Engineer: The target is a bacterial DUF5615 domain-containing protein: MIKFLLDQNLSPKTVAFLRSLGWEAKDLRELGKSGADDHEIYELAKAGNWIFVTYDLDFSRRFMADKKLEGLILLRVHPQTVEILHPVLQDFLQKVKPEDLRGSIATLELHRYRLRKVRG

The starting antibody Fv is: VH: QVQLVQSGAEVKKPGSSVKVSCKASGGTLSGYRVHWVRQAPGQGLEWMGIIFVYSGSAYYNQRFKGRVTITADESTSTAYMELSSLRSEDTAVYYCAREEAYFDSPGYLGVWGQGTLVTVSS VL: DIVMTQTPLSLSVTPGQPASISCRSSQSLEDIFGDSLLHWYLQKPGQSPQLLIYEASNRASGVPDRFSGSGSGTDFTLKISRVEAEDVGVYYCMQFLEVPLTFGQGTKLEIK

A model of the two together, with the target as the first chain:
Amino acid sequence: MIKFLLDQNLSPKTVAFLRSLGWEAKDLRELGKSGADDHEIYELAKAGNWIFVTYDLDFSRRFMADKKLEGLILLRVHPQTVEILHPVLQDFLQKVKPEDLRGSIATLELHRYRLRKVRG
Amino acid sequence: QVQLVQSGAEVKKPGSSVKVSCKASGGTLSGYRVHWVRQAPGQGLEWMGIIFVYSGSAYYNQRFKGRVTITADESTSTAYMELSSLRSEDTAVYYCAREEAYFDSPGYLGVWGQGTLVTVSS
Amino acid sequence: DIVMTQTPLSLSVTPGQPASISCRSSQSLEDIFGDSLLHWYLQKPGQSPQLLIYEASNRASGVPDRFSGSGSGTDFTLKISRVEAEDVGVYYCMQFLEVPLTFGQGTKLEIK
């Protein structure tokens, strides 16, 4: 079962939204990991087989180089408000096959998304 | 093979509104994104906006200053574009286009309607 | 907004001869995966635009192999190795990197 771990800079409303769509989701605050550095987040997401959801481009670039996360969703919507983000997430998640998120980085923008396998 | 069939040509007076329809035939708009693009006579293509048909959420090119409204009826596979406060420079052919997006591709505007000429004259 | 600039704006070609159209963007069209989000469309007389090339270099389904695209970053080229009468129309490049989506001015291709 696919499950999402949300970066702490995402609104708690986004965790609730994903759950309302029927997805298992938690944020770093719920795991007691507020203030965790990138390495700790990376190991946590890997160990728990979480698809990590973040706005952090530098973290995402590291994932592409290391290829060890279960998966990543990079959010590139602007402005970073739930009114913009939630329709984009809903559109993506109703189209994507859950098995295709594993080993992949997805980029989500207002007008498009991309999904690229990074782990063989 | 999906086709997008648009409503017929219209002649409008300045200050009025027009609503153009775009219906999928031989396919669906459900789960797709639909774009609107216009082309003034002898001019290039201008992007107007996009709608996520599933959610009904729409986003617009700011140069239309809130004059454009894009909606969709998922159950009839029909998208609509309404342009208000019409001006003579809004005389154009208006196209709808369905975005063809797949997971390992960024997507593109692959299926276009036949276009709807809207003429704004006094 | 990303400005797309095409050259030439008009092209008159003898059948069987090559044609080349340039498209330049005001900023890189490369995404984080290194793909160029630049598409080419042909609008034949009296018709809607049709996709020719996606992501700078990939031919759309049904497009003859005499059409090819190349380029990256800010500079892109569409080539037709041997122009045929059916190639008449206006060619547009379009960036798909960010909204508002923007097109080049168009290049009108005519047969000499």

How does it sit?

Analyst: Its heavy (H:) and light (L:) chains are each numbered sequentially, and target residues carry no prefix. CDR-H1 and CDR-H2 meet the helical stretch from I84 to K95, CDR-L3 covers the L110–H111 loop, and CDR-L1 lies across strands bearing R112, R114 and R116. All structures and outcomes here are predicted rather than measured.

Engineer: H:P106 in CDR-H3 rests against R114. Does P to S at position H:106 weaken or strengthen the grip?

Analyst: It weakens the predicted grip, leaving no reliable pose. Proline's rigidity may help shape the loop.

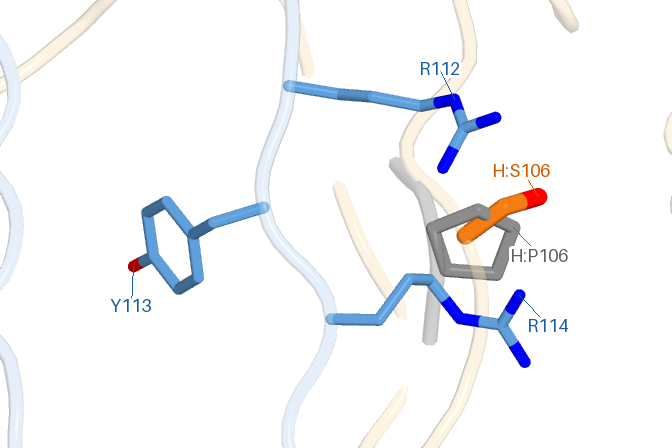
P to S at H:106 near R112, Y113 and R114, with the old side chain gray, the new orange and target residues blue. These views use one predicted model apiece and draw its polar contacts as dashes; some don't hold up in repeat predictions, and the text doesn't count them.

Engineer: H:R33 in CDR-H1 forms a salt bridge with D91, close to the like-charged K95. Up, down or flat after R to P at position H:33?

Analyst: Predicted binding goes down, and the placement is uncertain. Proline cannot pair with D91 and may distort the backbone.

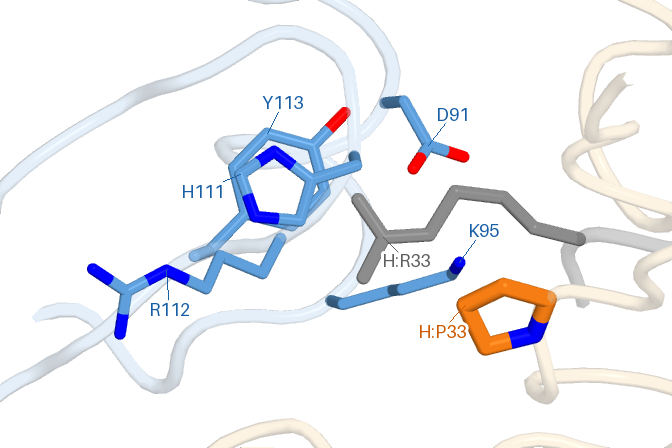
R to P at H:33, with D91, K95 and H111.

Engineer: H:Y54 in CDR-H2 lies against Q90 and Q94. Is Y to R at position H:54 stronger, weaker or no change?

Analyst: Stronger, as modelled, and this variant becomes the reference. Arginine only grazes Q94, so the contacts don't explain the gain.

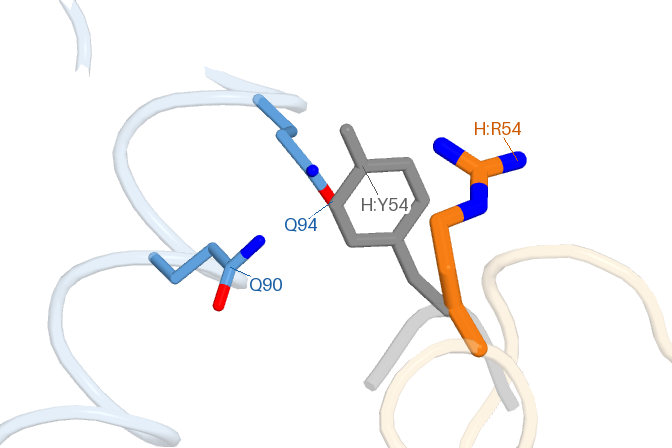
Y to R at H:54, with Q90 and Q94.

Engineer: Nearby, H:F52 touches V88, D91 and L110. Is binding better or worse with F to Y at position H:52?

Analyst: Worse, the prediction says, with no dependable pose. The added hydroxyl may fit poorly in this largely nonpolar spot.

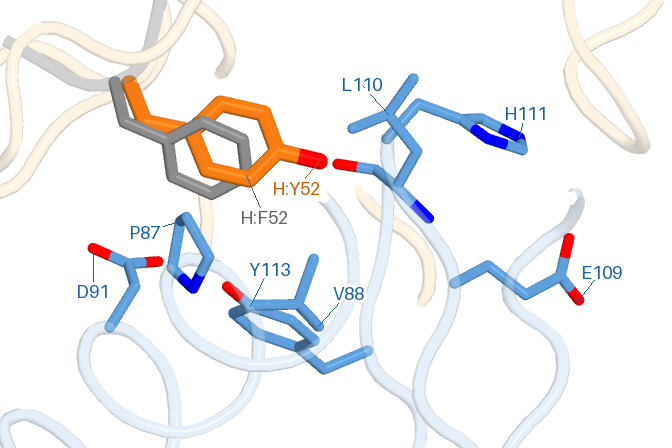
F to Y at H:52, overlaid on the earlier pose, with V88, D91 and L110.

Engineer: L:F33 in CDR-L1 covers I105, T107, R114 and R116. What does F to I at position L:33 do to the grip?

Analyst: It weakens the computed grip, and no clear pose emerges. Isoleucine probably cannot span the strands as a flat ring does.

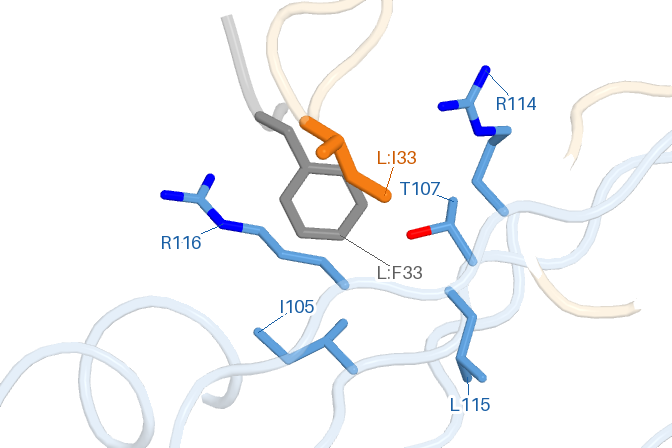
F to I at L:33, with I105, T107, R114 and R116.

Engineer: L:I32 contacts L57 and T107. Up, down or flat for I to L at position L:32?

Analyst: Down in predicted binding, without a trustworthy pose. The two are the same size, so branching may be what matters.

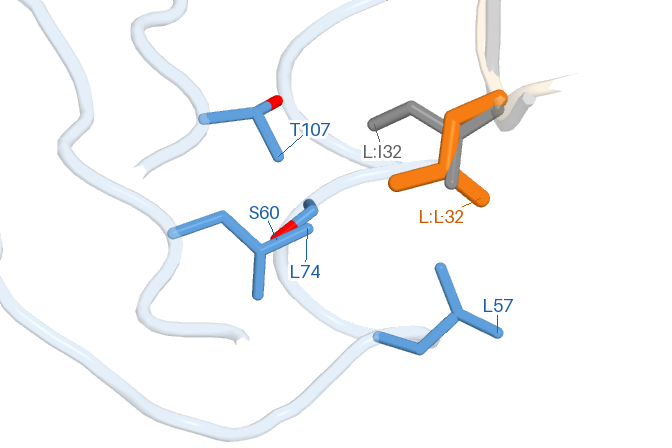
I to L at L:32, with L57, S60, L74 and T107.

Engineer: L:D31 pairs with R112 and R114. How would you classify D to Y at position L:31?

Analyst: As a much weaker predicted binder, with its placement unresolved. A bulky neutral ring presumably forfeits both salt bridges.

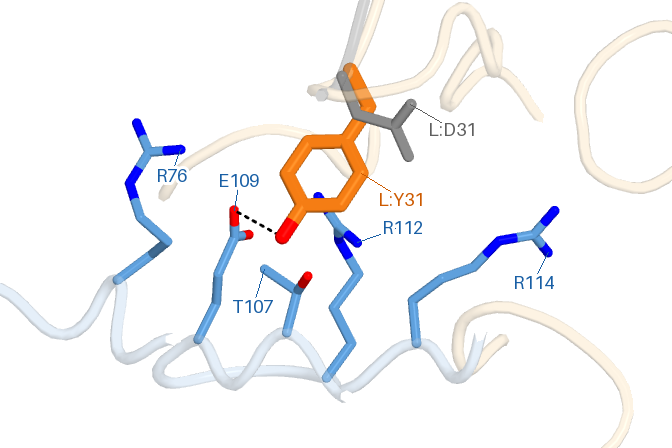
D to Y at L:31, with E109, R112 and R114.

Engineer: H:F103 in CDR-H3 leans on V96 and L115. Better or worse with F to K at position H:103?

Analyst: Far better in the prediction, so it joins H:R54 in the reference. Lysine holds no steady contact, but H:E99 gains a salt bridge with K95, and H:P106 replaces H:R33 against Y113. The benefit may come indirectly, from the loop resettling.

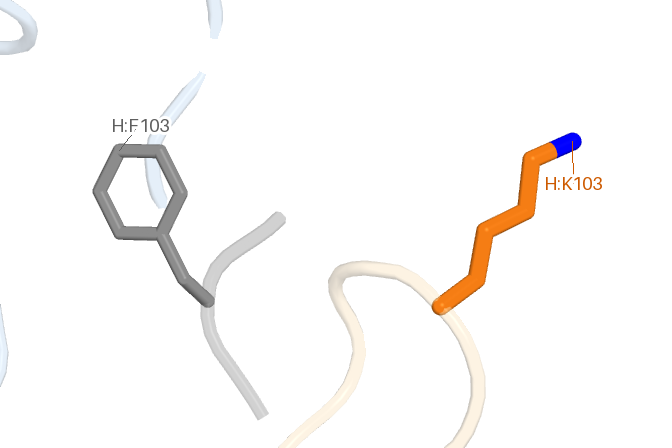
F to K at H:103, with the old binder overlaid on the new pose and no target residue close enough to draw.

Engineer: L:E55 in CDR-L2 just brushes R114. Does E to G at position L:55 loosen or tighten the grip?

Analyst: It greatly loosens the modelled grip. Glycine makes no lasting contact, and H:P106 leaves Y113, although H:D104 gains a salt bridge with R114. The glutamate may support CDR-H3 or complement the target's positive charge.

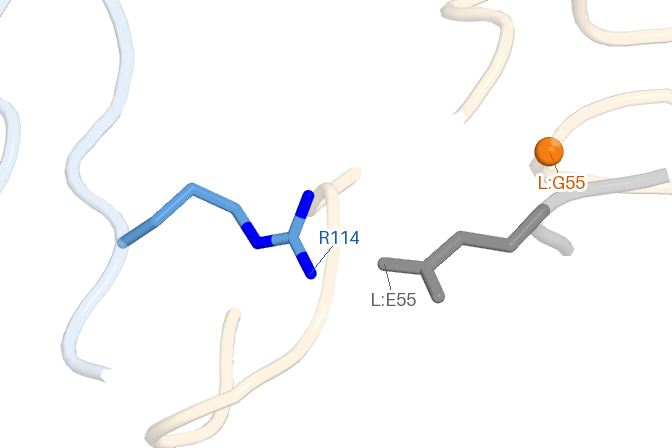
E to G at L:55, with R114.

Engineer: H:R33, still by D91 and K95, now also touches H111 and hydrogen-bonds to the backbone of L110 and H111. Up, down or flat after R to Y at position H:33?

Analyst: Computed binding goes far down. Tyrosine meets only K95, H:F52 trades V88 and L110 for K95, H:I50 loses L110, and H:R54 gains contact with Q94. This suggests a slide away from the target loop.

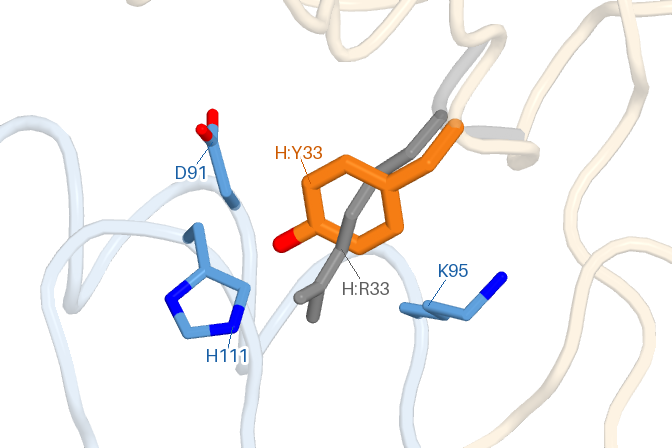
R to Y at H:33, with D91, K95 and H111 and the old binder overlaid on the new pose.

Engineer: Where does R to N at position H:33 belong: stronger, weaker or unchanged?

Analyst: Much weaker, as predicted, with no settled pose. Asparagine can hydrogen-bond, but it is uncharged and probably too short to link D91 with the loop.

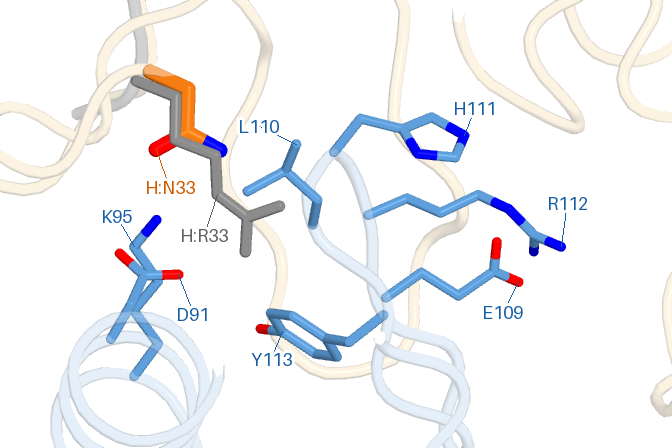
R to N at H:33, overlaid on the earlier pose, with D91, L110 and H111.

Engineer: Is binding better or worse with R to S at position H:33?

Analyst: It is expected to be far worse, and the pose is again uncertain. Serine likely reaches neither of arginine's anchoring points.

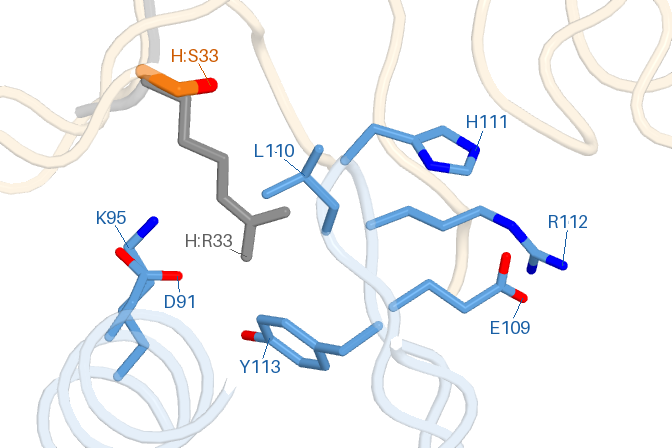
R to S at H:33, overlaid on the earlier pose, with D91, L110 and H111.

Engineer: Does R to K at position H:33 strengthen or weaken the grip?

Analyst: It sharply weakens the predicted grip, giving no reliable placement. Charge alone seems insufficient, since arginine's guanidinium group can donate hydrogen bonds across a wider span than lysine's amine.

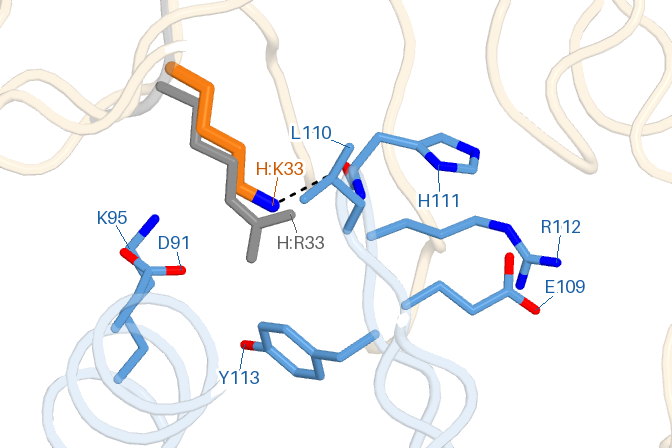
R to K at H:33, with D91, L110 and H111.

Engineer: H:S57 in CDR-H2 sits against P87. Up, down or flat after S to V at position H:57?

Analyst: Modelled binding goes far down. Valine still meets P87, but the salt bridges from H:E99 to K95 and L:D31 to R112 disappear. Its branched bulk may nudge the whole binder.

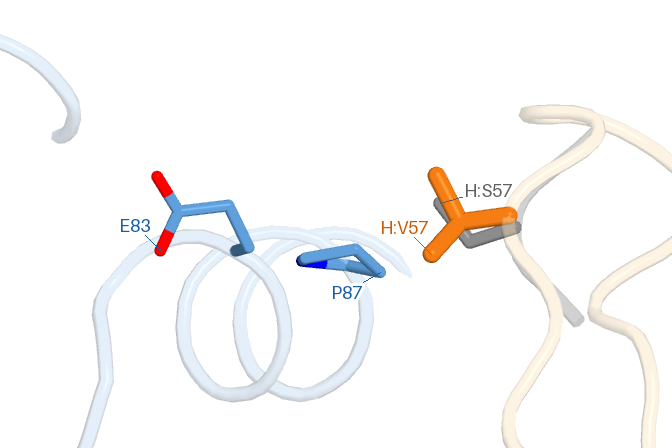
S to V at H:57, with E83 and P87.

Engineer: And S to F at position H:57: stronger, weaker or no change?

Analyst: Weaker by prediction, though less severely. The ring reaches I84, P87 and L110, while H:R33, H:I50 and H:F52 all lose L110. It appears to displace useful contacts in making its own.

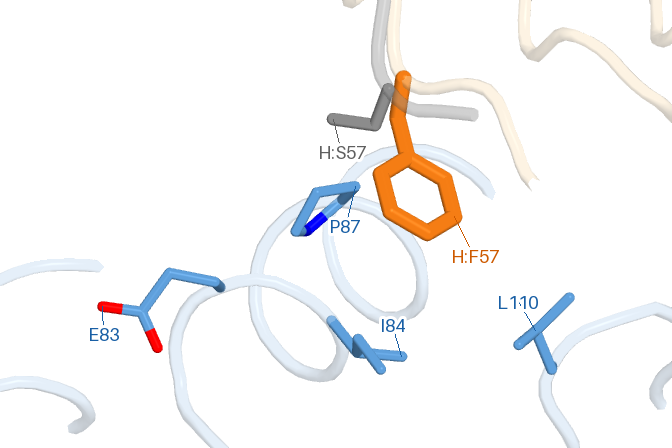
S to F at H:57, with I84, P87 and L110.

Engineer: L:F96 in CDR-L3 presses on H111 and R112, with a backbone hydrogen bond to H111. Better or worse with F to M at position L:96?

Analyst: Far worse, as computed. Methionine keeps both H111 contacts but loses R112, as does L:D31, and H:R33 and H:I50 lose L110. Gains elsewhere, including a hydrogen bond from H:S105 to R114, don't compensate. The ring may hold R112 in place.

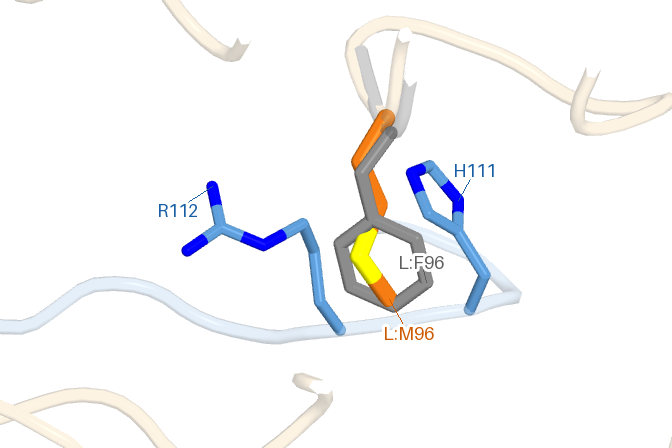
F to M at L:96, with H111 and R112.

Engineer: L:L97 also bonds to H111 through its backbone. Does L to S at position L:97 tighten or loosen the grip?

Analyst: It loosens the predicted grip considerably. Serine only skims E109, H111 and R112. H:R54 and H:P106 gain packing against Q94 and R114 respectively, but H:R33 and H:I50 lose L110, and H:E99 loses K95. Leucine perhaps steadies the loop for that backbone bond.

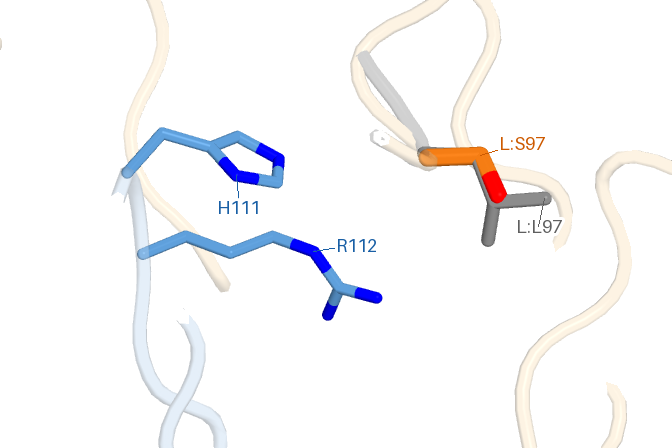
L to S at L:97, with H111 and R112.

Engineer: Which variant is best overall?

Analyst: The reference carrying two substitutions, Y to R at position H:54 and F to K at position H:103. It is predicted to bind far better than the start, with a moderately confident interface in which H:R54 hydrogen-bonds to Q94. Its sequence is: VH: QVQLVQSGAEVKKPGSSVKVSCKASGGTLSGYRVHWVRQAPGQGLEWMGIIFVRSGSAYYNQRFKGRVTITADESTSTAYMELSSLRSEDTAVYYCAREEAYKDSPGYLGVWGQGTLVTVSS VL: DIVMTQTPLSLSVTPGQPASISCRSSQSLEDIFGDSLLHWYLQKPGQSPQLLIYEASNRASGVPDRFSGSGSGTDFTLKISRVEAEDVGVYYCMQFLEVPLTFGQGTKLEIK

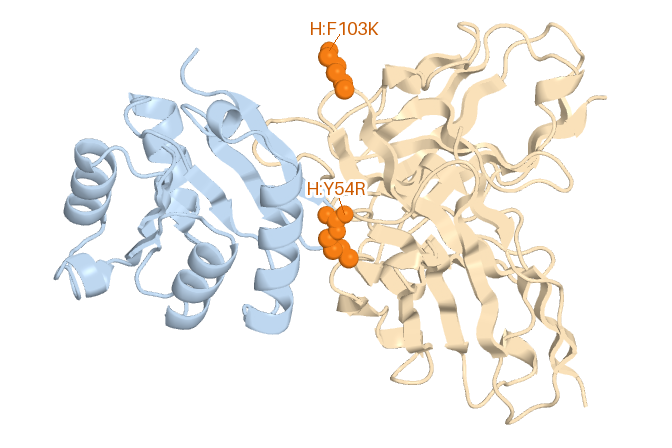
The final complex, with the target pale blue, the binder pale orange and the substituted side chains as orange spheres.

Engineer: What does this target want from a binder?

Analyst: The predictions favor arginine at H:33, linking D91 to the L110–H111 backbone, with phenylalanine at H:52 packed between helix and loop. Around H111 they favor phenylalanine at L:96 and leucine at L:97. The arginine-rich strands suit acidic residues at L:31 and L:55, and probably the untested L:35, alongside isoleucine at L:32 and phenylalanine at L:33.

At H:54 and H:103, long positive side chains fare better than the starting aromatics, despite touching the target less. The predictions argue against enlarging H:S57, replacing H:P106, removing those acids, or assuming that a similar residue will do at a closely fitted position.